# Binder changes against a DUF1259 domain-containing protein

The target is a DUF1259 domain-containing protein from Bacillota, or possibly one domain of it.

Target sequence: MAVISQQLCNRLARIAGGTGSITNGACVIQRLRNNLNLRILGRRSRSPLTIPFLLSVESRDARGRTLNLGETVILEREINPLVSELRRRGIKVTAIHNHWLFQNVQFKYIHWESVGDPVVFVRNSTAAAKAVGILPR

Starting binder sequence: GLRIRVRFDPETRKLIIRGESPDGRVAEEYIPAEFINVGYVYFVDADQNLYRIKVELDGDKIRTEVTKLPR

Backbone model:
């Protein structure tokens, strides 16, 4: 299993419209949903722990396929549409849950996964999020 | 499809969401009951069906409504 090159990670980040970095041999791509006004324990949060759209790719095999993971903060009304868009693109949703107990609005975190071409995964994840309005078009 | 049952444990004050597949495999998730104040509970099965679970808690009494959402 090969680590992800900085060159590939930069390309993937450009496709997603986010910032990419290599951590422990994985390419981690981040965007922030800055339009959300979310509060934790009465305080506005802009942390990547609160408002992220995250993708990571790692463990590239001999055929160029990677382990692909996604996560985003998500509003209740966005959940079913995003699951539908990801399902249509062959990407499996694995978990939908809360992170925080004391929050001002109804939001959750959703996770998805695949093994496959990293460019296809990043393109499809980004397209699904844009179709739902999680990311701007 | 997945059979979903929800229980409330008054000692730990956690909801126990139990999914059982037709072949008898079981998965359980334990969540603090307070999470019902931040919206529905969601669960995805191995076939990517999405379930939305409404939980109402009155003291130690629980009422649940499970909806399989359209694909």
């Amino acid at each position: 299993m090969a680590v992800i090159s900085q060159q590939l990670c930069n390309r993937l980040a450009r496709i997603a419209g986010g910032t990419g970095s290599i951590t422990n041999g994985a390419c981690v791509i981040q965007r922030l949903r800055n339009n959300l006004n979310l509060r934790i324990l009465g305080r506005r949060s802009r942390s990547p722990l609160t408002i992220p759209f995250l993708l990571s790719v790692e463990s590239r095999d001999a055929r160029g396929r990677t382990l692909n993971l996604g996560e985003t903060v998500i509003l209740e009304r966005e959940i079913n549409p995003l699951v539908s868009e990801l399902r249509r693109r062959g990407i499996k949703v694995t978990a939908i849950h809360n992170h925080w107990l004391f929050q001002n609005v109804q939001f959750k975190y959703i996770h998805w996964e695949s093994v496959g071409d990293p460019v296809v995964f990043v393109r499809n994840s980004t397209a699904a999020a844009k179709a739902v309005g999680i990311l701007p078009r | 499809g997945l059979r979903i049952r929800v229980r409330f444990d008054p000692e730990t004050r956690k909801l126990i969401i139990r999914g059982e597949s037709p072949d008898g495999r079981v998965a359980e998730e334990y969540i603090p009951a307070e999470f019902i104040n931040v919206g529905y509970v969601y669960f995805v099965d191995a076939d990517q069906n999405l379930y939305r679970i409404k939980v109402e808690l009155d003291g130690d009494k629980i009422r649940t409504e499970v909806t399989k959402l359209p694909r």

All structures and binding effects here are computed predictions, not measurements.

## Tyr42→Val

Problem: What does Tyr42→Val do to the starting binder, the first template?

Solution: Predicted binding is far weaker, and the template stays. From strand 4, Tyr42 hydrogen-bonds to target Glu76 and lies against Glu76, Ile79, Ile96 and Lys108. The variant has no reliable placement, probably because valine is too short to span this patch.

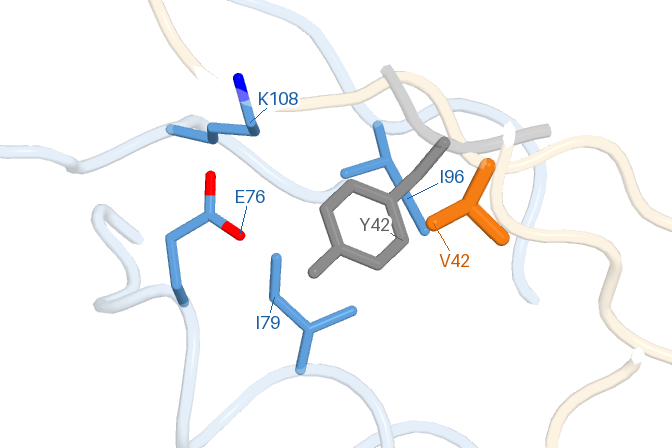
Tyr42→Val is overlaid on the template's pose (old side chain gray, new orange) near target Glu76, Ile79, Ile96 and Lys108 (blue). These views use one predicted model apiece and draw its polar contacts as dashes; the discussion ignores those that don't recur across predictions.

## Glu34→Gln and Val38→Leu

Problem: How do the binder loop changes Glu34→Gln and Val38→Leu fare?

Solution: Predicted binding is stronger, and this variant becomes the template. Residue 34 grazes target Leu101 either way. Val38 only brushes target Asn98, Leu101 and Lys108, whereas the longer leucine settles against Asn98 and Gln103. That reach may help, but neither change is tested alone.

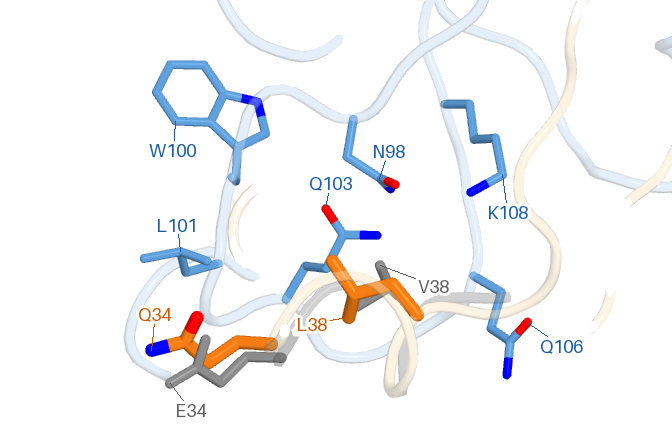
Val38→Leu and Glu34→Gln appear with target Asn98, Leu101 and Gln103.

## Val44→Asn

Problem: What follows from Val44→Asn in binder strand 4?

Solution: It is predicted to impair binding greatly and is dropped. Valine rests against target Ile96; asparagine instead hydrogen-bonds to the backbone of target Val93. The bond apparently cannot repay the loss of hydrophobic contact.

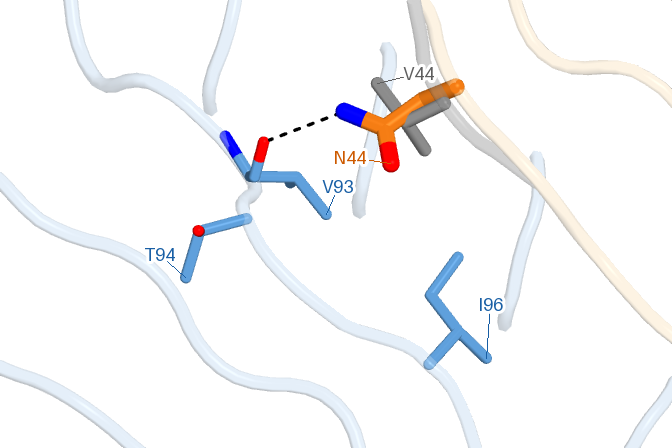
Val44→Asn is shown beside target Val93 and Ile96.

## Phe35→Gly and Tyr42→Asn

Problem: How does the binder respond to Phe35→Gly with Tyr42→Asn?

Solution: Predicted binding is much weaker, so the template stands. The loop residue Phe35 covers target Asn98 and Leu101, while Tyr42 spans the Ile79 and Ile96 patch. With both rings gone, no dependable pose emerges, and either loss could be responsible.

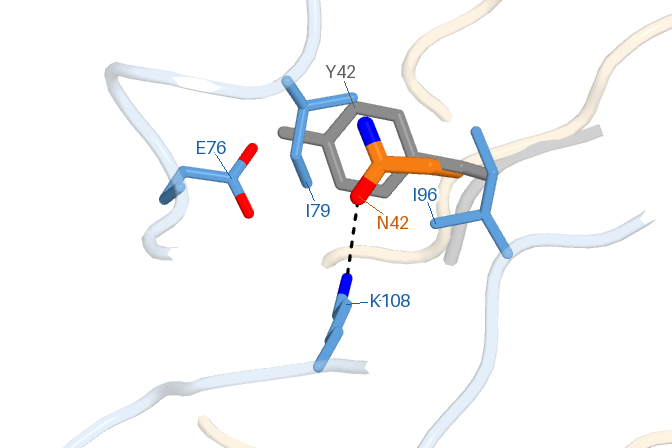
Tyr42→Asn is drawn with target Glu76, Ile79, Ile96 and Lys108.

## Leu38→Ala, Tyr42→Met and Leu69→Phe

Problem: What comes of combining Leu38→Ala, Tyr42→Met and Leu69→Phe?

Solution: The set is predicted to impair binding and is not kept. Ala38 gives up target Asn98 and Gln103, just skimming Val105. Met42 retains target Ile79 and Ile96 but loses Glu76 and Lys108, while loop residue 69 still meets target Asn80.

The binder shifts, and its Phe35 leaves target Asn98. Its Tyr40 and Leu50 gain target Lys108 and Ile79 respectively, and its Arg52 forms a salt bridge with target Glu76, evidently without making up the losses.

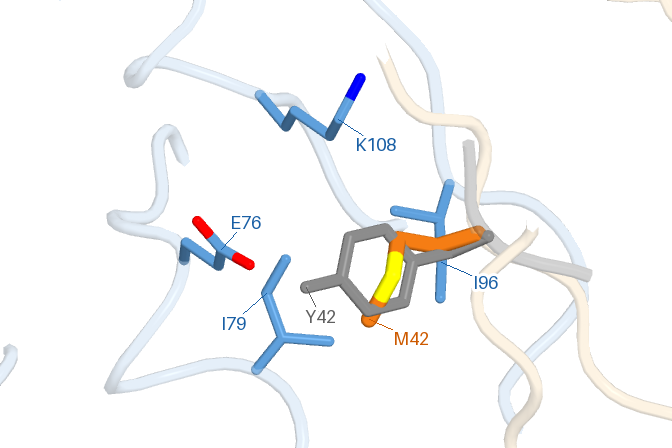
Tyr42→Met appears among target Glu76, Ile79, Ile96 and Lys108.

## Arg71→Gln

Problem: What is the effect of Arg71→Gln at the binder's C-terminus?

Solution: Predicted binding is far weaker, and arginine stays. Arg71 leans on target Arg87 despite their like charges. Glutamine keeps that contact and adds hydrogen bonds to target Ser84 and Arg87. However, binder Phe35 and Leu38 both lose target Asn98, which may outweigh the local gain.

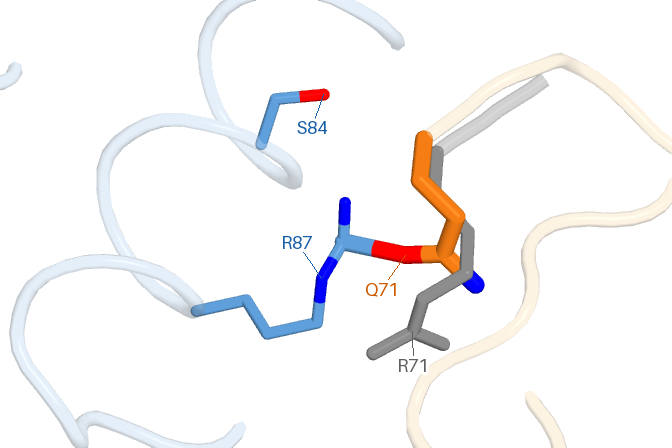
Arg71→Gln is shown with target Ser84 and Arg87.

## Leu38→Met, Tyr42→Leu and Leu50→Met

Problem: How do Leu38→Met, Tyr42→Leu and Leu50→Met act together?

Solution: They are predicted to impair binding severely and are discarded. In the template, Leu38 meets target Asn98, Tyr42 bonds to target Glu76, and Leu50 in strand 5 touches target Asn80 and Val83. The variant cannot be placed with confidence, suggesting that hydrophobicity without the matching shape is insufficient.

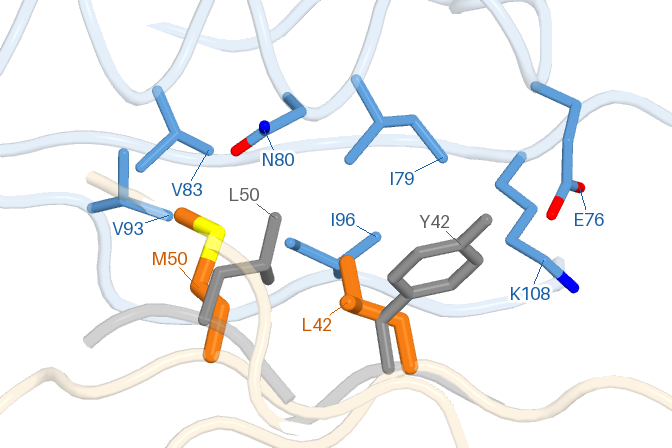
Tyr42→Leu and Leu50→Met are overlaid on the template's pose near target Glu76, Ile79, Asn80 and Val83.

## Leu38→Ala and Leu69→Phe

Problem: What do Leu38→Ala and Leu69→Phe do with binder Tyr42 retained?

Solution: Predicted binding is much weaker, and the template holds. Ala38 trades target Asn98 and Gln103 for Val105, and Phe69 keeps target Asn80. Binder Leu50 gains target Ile79, but Phe35 loses target Asn98 and Tyr42 its bond to target Glu76. A shorter residue 38 may loosen the loop, though Phe69 could contribute.

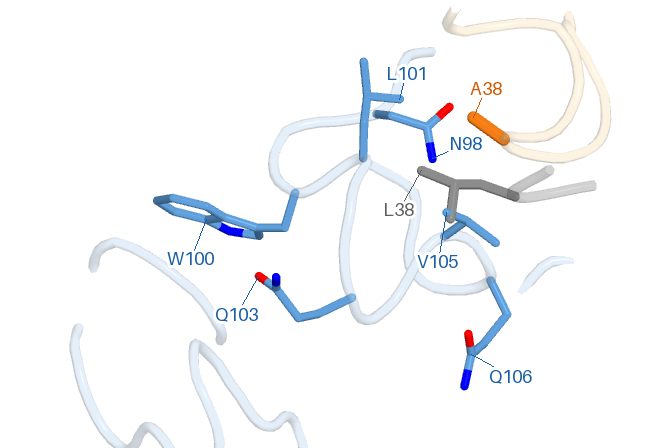
Leu38→Ala appears near target Asn98, Gln103 and Val105.

## Glu29→Gln

Problem: What happens with Glu29→Gln in binder strand 3?

Solution: It is predicted to improve binding and joins the template. Glutamate has no lasting target contact, while glutamine brushes target Ile96. A neutral amide may suit this hydrophobic neighbor better than a charge, although so faint a contact explains little.

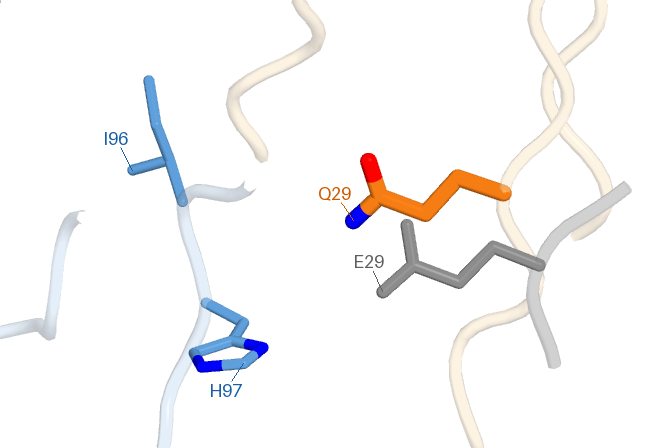
Glu29→Gln is drawn beside target Ile96 and His97.

## Leu2→Asn, Val41→Gln and Thr67→Ile

Problem: What results from Leu2→Asn, Val41→Gln and Thr67→Ile?

Solution: Predicted binding is stronger, and all three enter the template. These positions, in a loop, strand 4 and strand 6 respectively, make no steady target contact before or after. Binder Val44 loses target Ile96, though it touches Val93 in the new template. The contacts do not explain the gain.

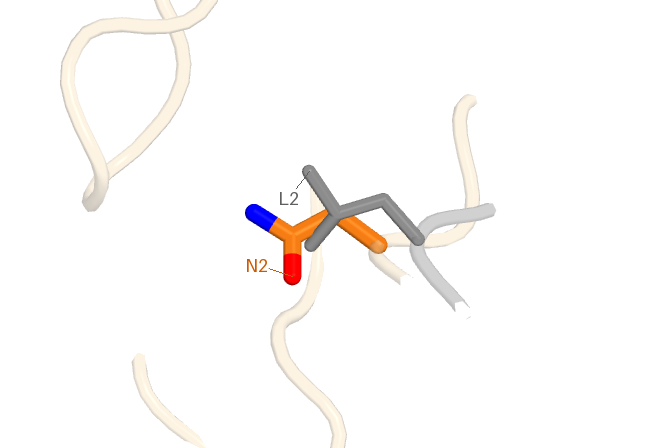
Leu2→Asn is shown with no target residue near enough to draw.

## Gln48→Phe

Problem: How does Gln48→Phe in binder strand 5 fare?

Solution: Predicted binding is far weaker, so glutamine remains. Gln48 nestles against target Arg87, Lys92 and Val93, and its side chain hydrogen-bonds to the Val93 backbone. Phenylalanine keeps only the Lys92 contact and a backbone bond to Arg87. Its ring cannot replace the amide's hydrogen bond, a likely cause.

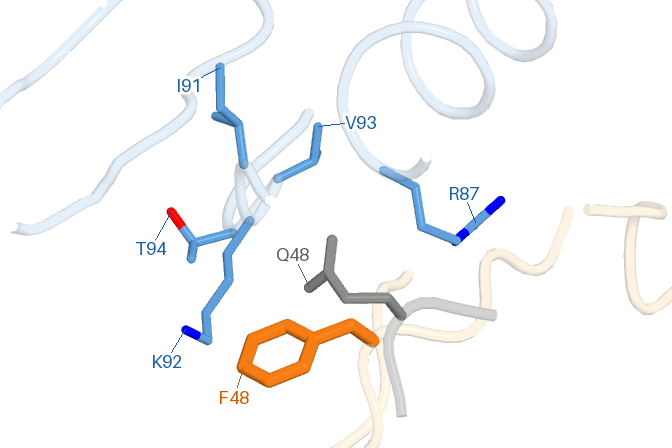
Gln48→Phe appears with target Arg87, Lys92 and Val93.

## Phe35→Leu, Leu50→Thr and Arg71→Ala

Problem: What do Phe35→Leu, Leu50→Thr and Arg71→Ala produce?

Solution: They are predicted to impair binding greatly and are dropped. Phe35 now covers target Asn98, His99 and Leu101, Leu50 meets target Ile79, Asn80 and Val83, and Arg71 lies against target Arg87. Shrinking all three leaves no trustworthy pose, plausibly through lost contact surface.

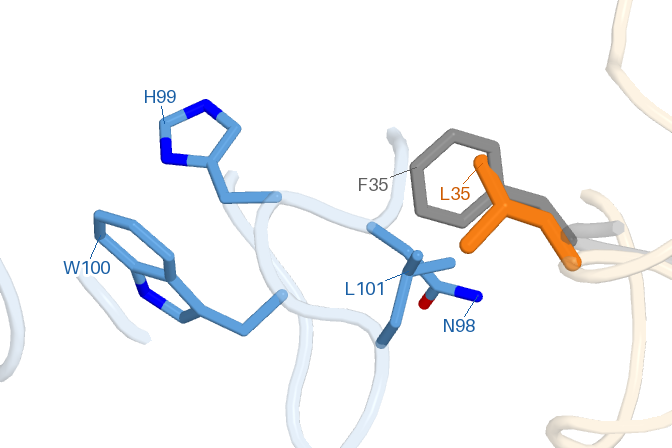
Phe35→Leu is shown near target Asn98, His99 and Leu101.

## Leu38→Asn and Tyr42→Phe

Problem: What follows from Leu38→Asn with Tyr42→Phe?

Solution: Predicted binding is weaker, leaving the template unchanged. Leu38 now rests against target Asn98 and Leu101, with a backbone bond to Lys108; asparagine only skims Asn98, Trp100 and Lys108. Phe42 keeps the contacts of Tyr42, which lacks the target Glu76 bond in this template, and binder Phe35 gains target Trp100. Position 38 is therefore the likelier cause.

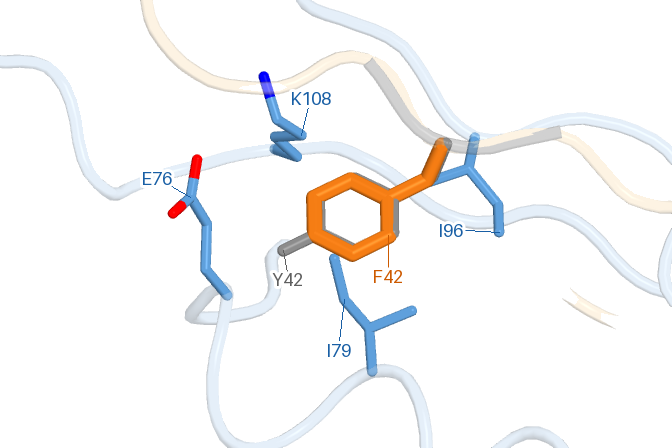
Tyr42→Phe is drawn among target Glu76, Ile79, Ile96 and Lys108.

## Leu38→Val and Tyr40→Lys

Problem: How does the binder loop take Leu38→Val and Tyr40→Lys?

Solution: The pair is predicted to impair binding and is set aside. Val38 keeps target Asn98 and Leu101, but its backbone bond moves from Lys108 to Gln106. Lys40 preserves tyrosine's backbone bond to target Lys108 and adds a salt bridge to Glu76, while binder Val44 regains target Ile96. These contacts do not readily explain the decline.

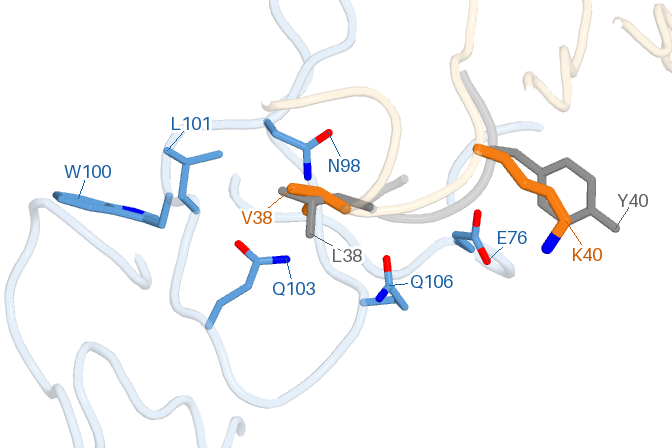
Leu38→Val and Tyr40→Lys appear with target Glu76, Asn98, Leu101 and Gln106.

## Gln34→Glu, Leu38→Gln and Arg63→Lys

Problem: What is the effect of Gln34→Glu, Leu38→Gln and Arg63→Lys?

Solution: Predicted binding is weaker, and the template stays. Residue 34's contact with target Leu101 fades. Gln38 touches Leu101 and bonds to its backbone but loses target Asn98 and Lys108. Residue 63, in strand 6, remains without steady contact, so the loop changes probably matter more.

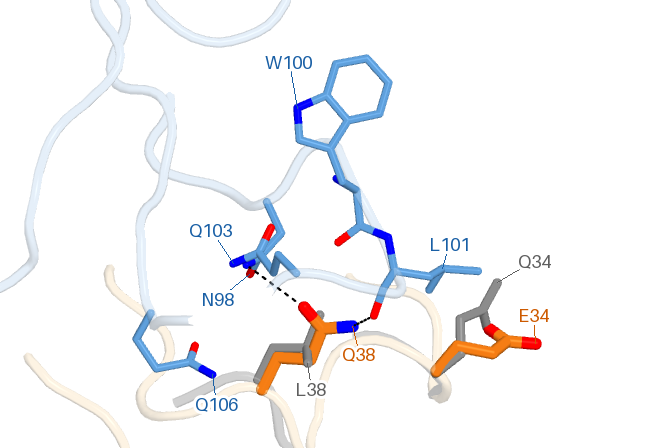
Leu38→Gln and Gln34→Glu are shown near target Asn98 and Leu101.

## Gln34→Asn, Leu38→Phe and Val44→Ala

Problem: What comes of Gln34→Asn, Leu38→Phe and Val44→Ala?

Solution: Predicted binding is much weaker, and none is kept. Asn34 hardly reaches target Leu101, Phe38 merely grazes target Asn98, Leu101 and Lys108, and Ala44 loses target Val93. Two side chains may be too short and the ring poorly shaped, but their effects cannot be separated.

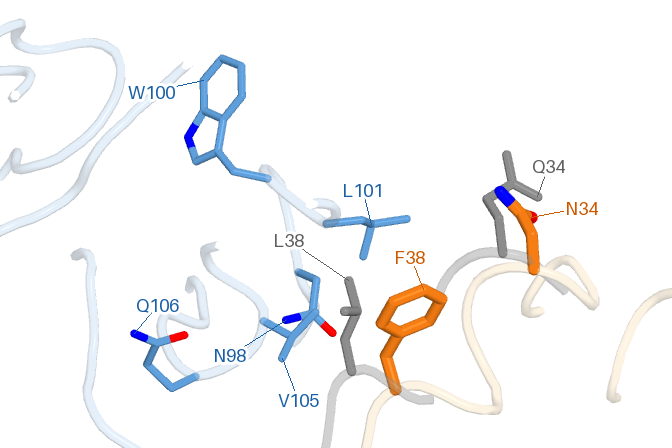
Leu38→Phe and Gln34→Asn appear beside target Asn98 and Leu101.

## Leu50→Ile, Leu69→Phe and Arg71→Asp

Problem: How do Leu50→Ile, Leu69→Phe and Arg71→Asp fare?

Solution: They are predicted to impair binding sharply and are discarded. Residue 50 leaves target Ile79, Asn80 and Val83 for Arg87 and Val93. Phe69 adds target Val83 to Asn80, while Asp71, despite its opposite charge, scarcely reaches target Arg87.

Binder Leu38, Val44 and Gln48 lose packing with target Leu101, Val93 and Arg87 respectively. New contacts with target Trp100, Gln103 and Thr94 apparently do not compensate.

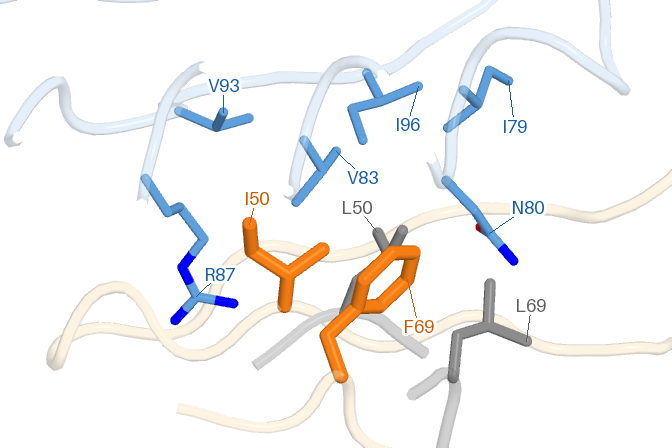
Leu50→Ile and Leu69→Phe are drawn with target Ile79, Asn80, Val83, Arg87 and Val93.

## Pro70→Asn

Problem: What does Pro70→Asn do in the binder's tail?

Solution: Predicted binding is weaker, so proline stays. Pro70 makes a backbone hydrogen bond to target Asn80, which asparagine only brushes. Proline's rigidity may hold the tail in position for that bond.

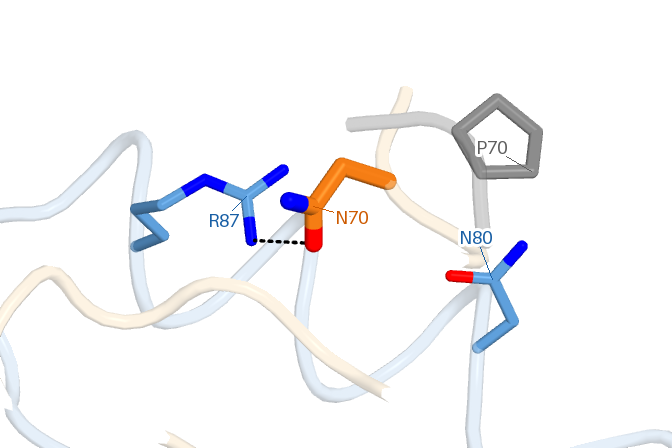
Pro70→Asn is shown near target Asn80 and Arg87.

## The final design

The best design carries Leu2→Asn, Glu29→Gln, Glu34→Gln, Val38→Leu, Val41→Gln and Thr67→Ile. Its predicted binding is far stronger than the starting binder's, and its interface is modelled with confidence.

Final binder sequence: GNRIRVRFDPETRKLIIRGESPDGRVAEQYIPAQFINLGYQYFVDADQNLYRIKVELDGDKIRTEVIKLPR

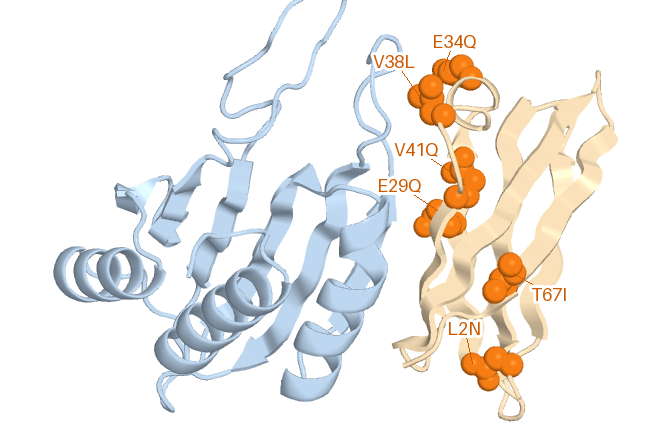
The final complex shows the target in pale blue, the binder in pale orange and the changed side chains as orange spheres.

## What this target wants

The predictions favor an aromatic ring at binder position 42 across target Glu76, Ile79, Ile96 and Lys108. They favor hydrophobic Val44 against target Val93, the Gln48 amide bonded to that residue's backbone, and neutral Gln29 near target Ile96.

Around target Asn98 and Leu101, the favored binder loop has Gln34, Phe35 and Leu38, although these preferences come from combined changes. The backbone of binder residues 38 to 40 bonds to target Gln106 and Lys108. Along the target helix, the predictions favor binder Leu50 and Leu69, also never changed alone, with rigid Pro70 at target Asn80 and long Arg71 beside target Arg87.

They disfavor removing the ring at 42, polar asparagine at 44 and phenylalanine at 48. They also caution against giving up snug packing for an extra hydrogen bond, or replacing binder Arg71 merely because it faces a like charge.